# Designing a nanobody against a Ruminococcus DUF370 protein

Our target is a DUF370 domain-containing protein from an unclassified Ruminococcus, possibly just one domain of it. Our binder is a 126-residue nanobody, numbered sequentially rather than by an antibody scheme.

Target sequence: MYLHIGSDHIVMTKDIVGIFNIERTSVSEDTKNYLRSAAARGHEVSCTDDIPRSFIVTFDKINLDEKVHISRISPSTIEKRINNR

Starting nanobody: QVQLVESGGGLVQPGGSLRLSCAASGSIYGLYNMGWYRQAPGKQRELVAHILRGGLTGYADSVKGRFTISRDNAKNTVYLQMNSLKPEDTAVYYCNELSAGRLGNFILIRGGLESWGQGTQVTVSS

The site centres on a target strand, V17 to N21, with hydrophobic side chains from neighbouring strands and helices around it. The nanobody's CDR3 lies along this strand, making backbone hydrogen bonds, while CDR2 covers an adjoining patch that includes target F20, Y34 and F55.

All the structures and binding effects here are computed estimates, and only experiments could confirm them. We compare each candidate with the running best, initially the starting nanobody.

## 1. N105F+I109L

We begin in CDR3. N105 pairs its backbone with target N21, while I109 pairs with target V17 and touches I16, I19 and I82. Together, these edits are predicted to be damaging. The complex cannot be modelled reliably, and we cannot tell which edit is responsible.

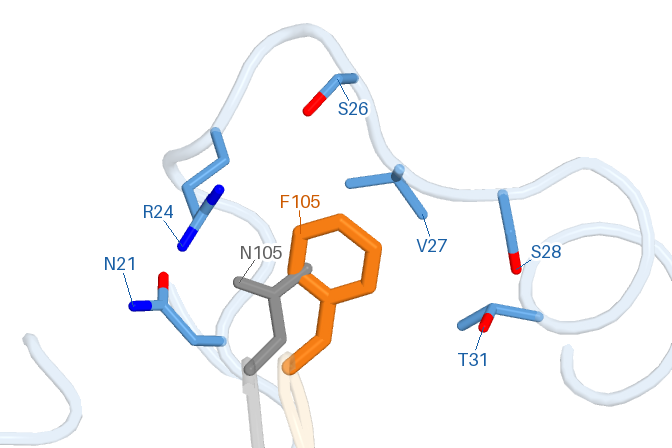
N105F near target N21, R24 and V27, with the old side chain gray, the new one orange and target residues blue. Only one of the repeated predictions is pictured each time, with dashes for its possible hydrogen bonds; the text counts only contacts that most of the models share.

## 2. G54F

In CDR2, G54 hydrogen-bonds through its backbone to target E66. Phenylalanine is predicted to be tolerated, so the running best stands. The ring meets target Y34, and binder R53 gains a salt bridge to E66, but the original hydrogen bond disappears and binder L52 and L56 lose contacts. The gains and losses may cancel.

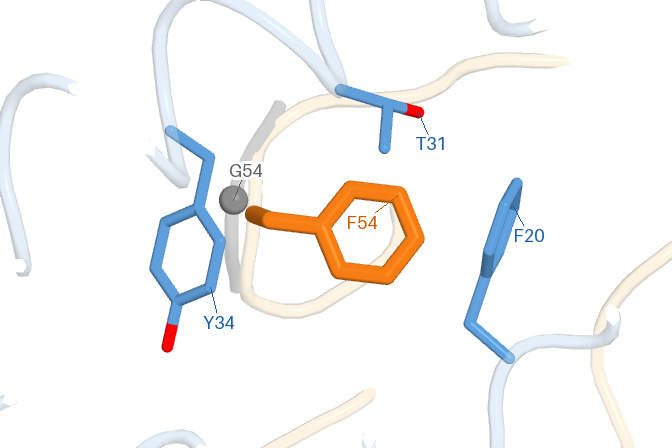
G54F with target F20, T31 and Y34, the old binder overlaid on the new pose.

## 3. N105D

Now we change N105 alone, the backbone partner of target N21. The prediction is neutral, and we keep asparagine. Aspartate preserves the pairing and also touches target F20, plausibly because the two side chains have nearly the same shape.

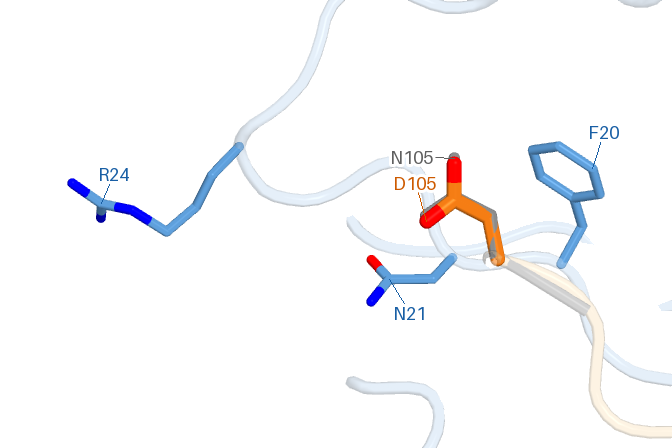
N105D beside target F20, N21 and R24.

## 4. I107V

I107, midway along the CDR3 contact, bonds to the backbone of target I19 and rests against P75 and E79. Shortening it is predicted to be tolerated, though we do not adopt it. Valine keeps the backbone bond and the E79 contact, suggesting that reaching P75 matters little.

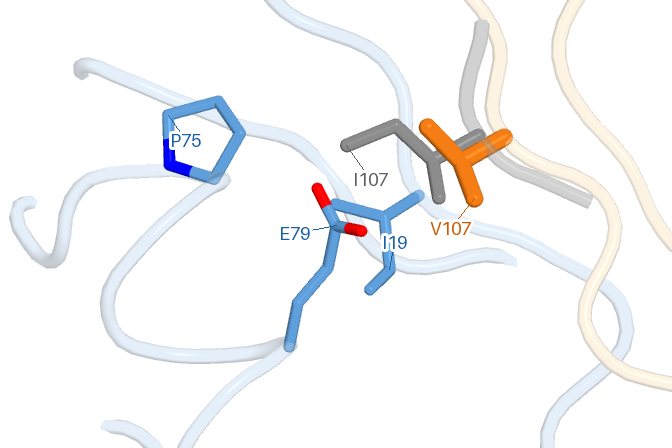
I107V with target I19, P75 and E79.

## 5. N105K

Next, a long, positive side chain replaces the asparagine opposite target N21. The predicted effect is damaging, and no dependable binding arrangement emerges. Lysine may be too long here, or may be repelled by nearby target R24.

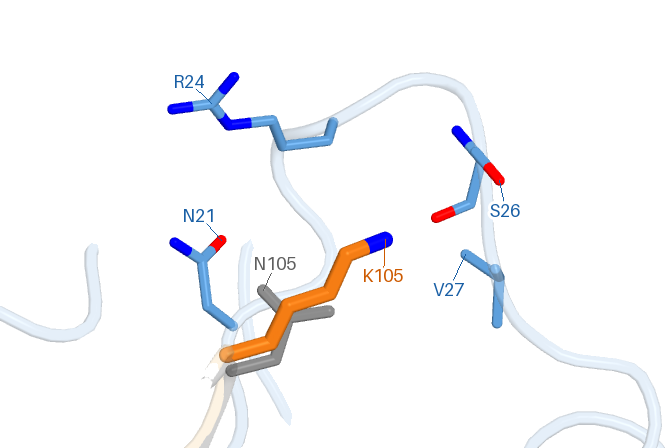
N105K near target N21, R24, S26 and V27.

## 6. I109V

I109 sits among target I16, I19 and I82, with its backbone bonded to V17. Valine is predicted to be tolerated, leaving the running best unchanged. It loses I19 and I82 but touches I16 and V17 and keeps the backbone bond. A smaller branched hydrophobe apparently suffices.

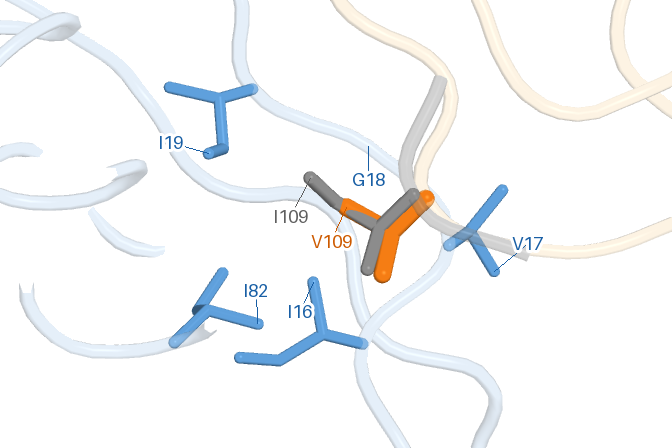
I109V among target I16, V17, I19 and I82.

## 7. L108Y

L108 in CDR3 leans against target V17. Tyrosine is predicted to be advantageous, and this candidate becomes the running best. Yet the ring only grazes target V17 and G18. Elsewhere, binder N105 gains target T25 and binder L52 loses target V57, so the contacts offer no clear explanation.

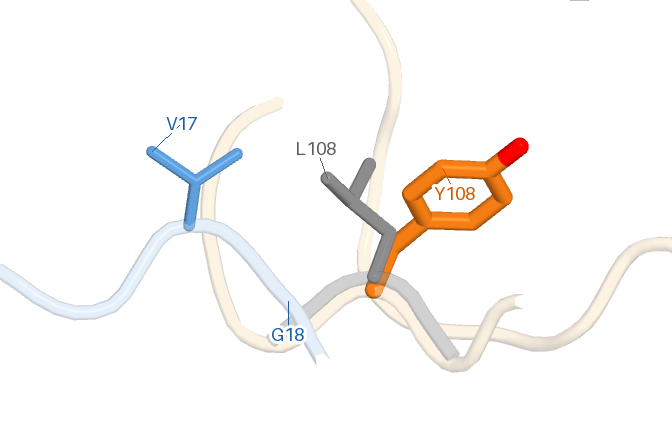
L108Y beside target V17 and G18.

## 8. L56G+F106V

L56 in CDR2 contacts target T31, Y34 and F55, while F106 in CDR3 covers target G18, I19 and F20. Shrinking both is predicted to be severely damaging, with no trustworthy model of the complex. Lost hydrophobic burial is a likely cause, but we cannot divide the blame.

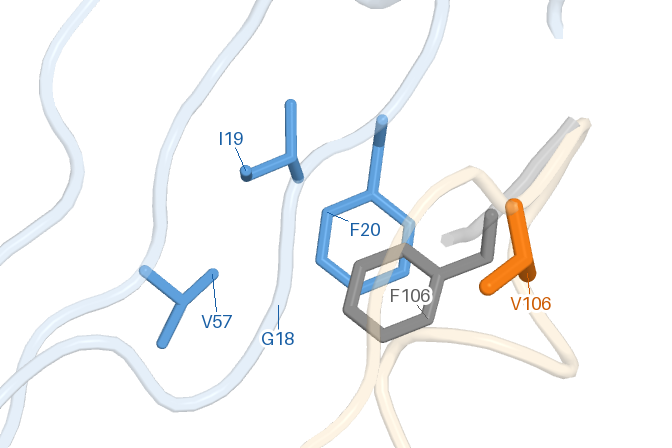
F106V with target G18, I19, F20 and V57.

## 9. G54I

We return to the glycine whose backbone bonds to target E66. Isoleucine is predicted to be highly damaging, and the binder's placement becomes uncertain. Since phenylalanine was tolerated, size alone is an unlikely reason. Branching right next to the backbone may strain this part of CDR2.

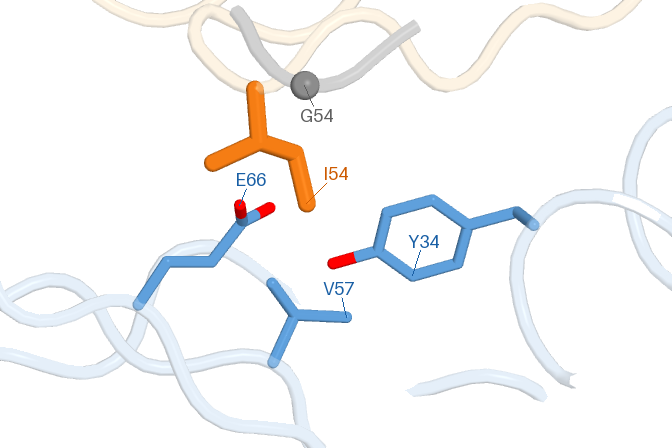
G54I near target Y34, V57 and E66.

## 10. L52M

L52, also in CDR2, touches target V17. Methionine comes out as damaging in the prediction, which yields no reliable complex. Both residues are hydrophobic, so leucine's compact shape may fit better than a longer, flexible chain.

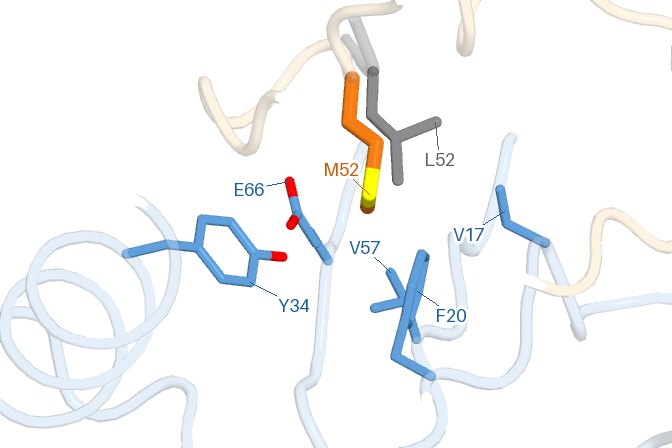
L52M with target V17, F20, Y34 and V57.

## 11. N105D

We revisit aspartate with Y108 in place, where N105 touches target F20, N21 and T25. This time it is predicted to be damaging. D105 keeps the backbone pairing and even adds a salt bridge to target R24 and a hydrogen bond to T25. Those contacts do not explain the decline, though stripping water from a charge can cost more than new bonds repay.

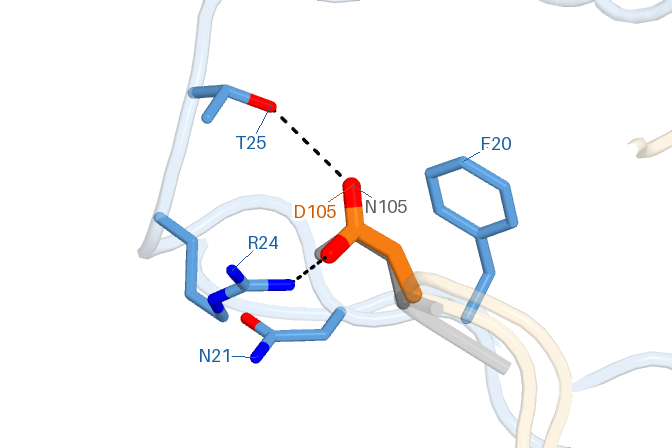
N105D with target F20, N21, R24 and T25.

## 12. F106I

Here F106 changes by itself, over target G18, I19 and F20. The edit is predicted to be severely damaging, and no convincing bound structure results. Glycine at target position 18 leaves room that a broad, flat ring probably fills better than isoleucine or valine.

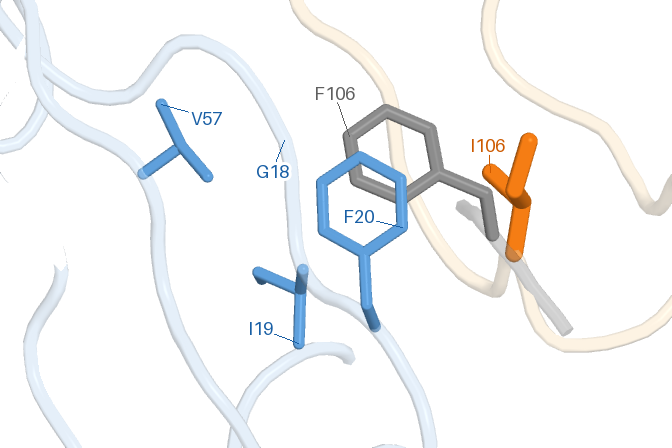
F106I over target G18, I19, F20 and V57.

## 13. L103F

L103 lies in CDR3 and has no persistent contact with the target. Phenylalanine is predicted to be advantageous, so the running best now carries L108Y+L103F. F103 makes no lasting contact either, while binder L52 regains target V57 and binder N105 loses target T25. An indirect effect on loop shape is possible, but unproven.

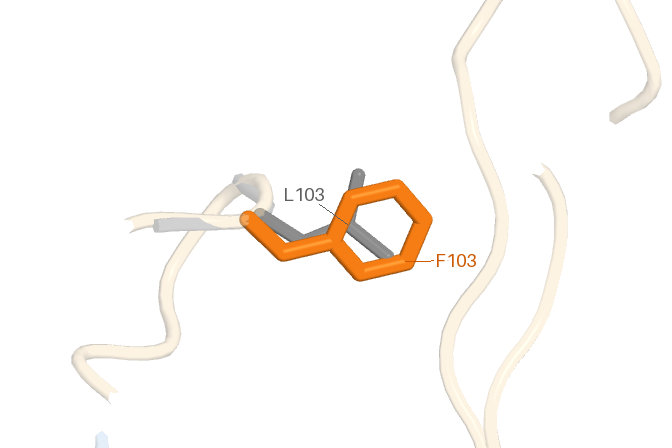
L103F, with no target residue close enough to be drawn.

## 14. Y108L

Y108 now rests against target V17, and we restore the original leucine. The reversal is predicted to be tolerated, and tyrosine stays in the running best. Leucine also touches V17, while several contacts elsewhere rearrange. With F103 present, the tyrosine seems to offer little extra.

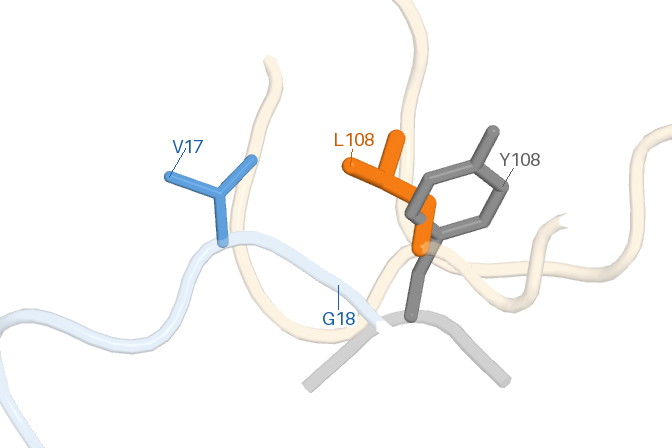
Y108L beside target V17 and G18.

## 15. N105V

N105 at this point touches target F20 and pairs with the N21 backbone. For valine, the prediction is strongly damaging. The backbone bond survives, but the F20 contact goes. Alongside the other edits here, this suggests a preference for a small, neutral, polar side chain.

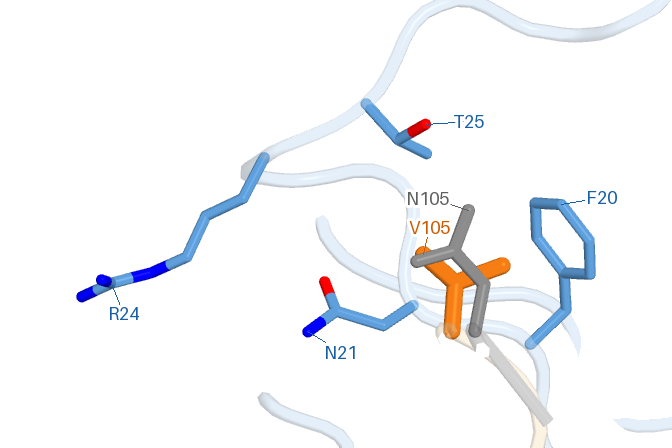
N105V with target F20, N21, R24 and T25.

## 16. I109E

I109 nestles among target I16, V17, I19 and I82, still bonded to the V17 backbone. Glutamate is predicted to be highly damaging, and the complex is no longer modelled with confidence. Burying a charge among these hydrophobic residues is probably costly, whereas valine preserved the chemistry.

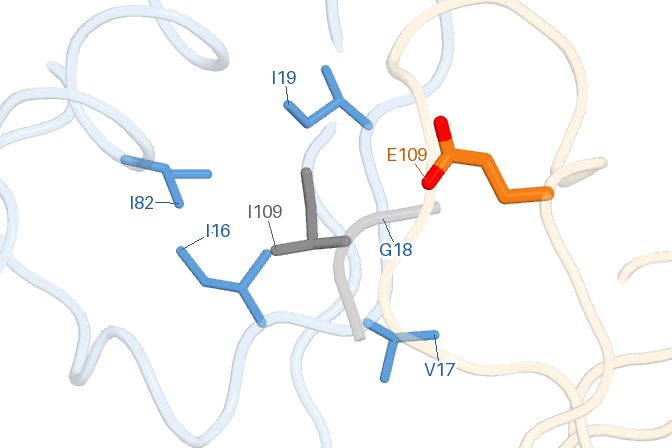
I109E near target I16, V17, I19 and I82, the variant overlaid on the earlier design's pose.

## 17. G58E+Y108L

G58 in CDR2 has no steady partner on the target, and Y108 touches target V17. The pair is predicted to be strongly advantageous and becomes the running best. E58 now lies against target F20, L108 keeps V17, and binder T57 loses a hydrogen bond to target D30. Because Y108L alone was neutral on the same background, G58E is the likely source of the gain, perhaps by laying its methylene groups against the F20 ring.

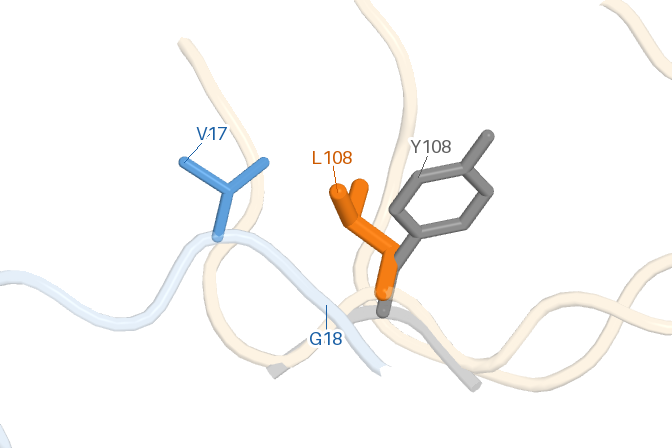
Y108L next to target V17 and G18.

## What this target wants from a binder

The best design overall is candidate 17, which differs from the start by G58E+L103F. Its predicted binding is much better, and its interface is modelled with confidence.

Final nanobody: QVQLVESGGGLVQPGGSLRLSCAASGSIYGLYNMGWYRQAPGKQRELVAHILRGGLTEYADSVKGRFTISRDNAKNTVYLQMNSLKPEDTAVYYCNELSAGRFGNFILIRGGLESWGQGTQVTVSS

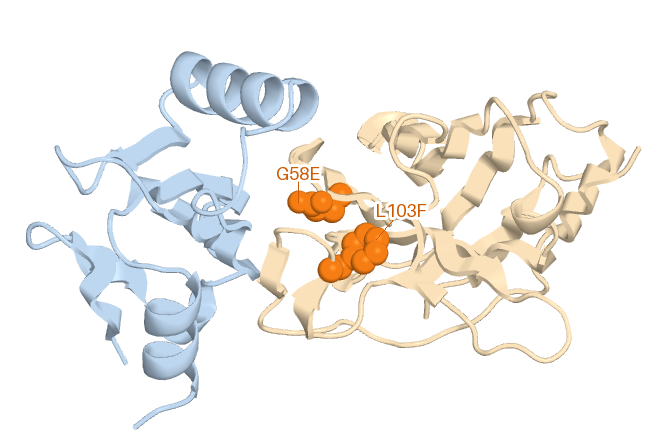
The final complex, with the target pale blue, the binder pale orange and side chains that differ from the start as orange spheres.

The predictions favor a CDR3 whose residues 105, 107 and 109 pair with the backbone of target N21, I19 and V17. Along that stretch, they favor asparagine at 105, phenylalanine at 106, and isoleucine or valine at 107 and 109. Position 108 accepts leucine or tyrosine, and phenylalanine at 103 appears to help indirectly. At either end, binder R102 forms a salt bridge with target E79, and binder R110 bonds to the backbone of target T13 and K14, though neither arginine was varied.

In CDR2, the predictions favor leucine at 52, glycine or phenylalanine at 54, and glutamate at 58 against target F20. Binder L56 covers target F20, T31, Y34 and F55 and seems worth keeping, although it was never changed alone.

The edits to avoid, by these predictions, are a charge at 109, loss of the ring at 106, isoleucine at 54, methionine at 52, and lysine or valine at 105. Aspartate at 105 is neutral at best, even when it gains a salt bridge.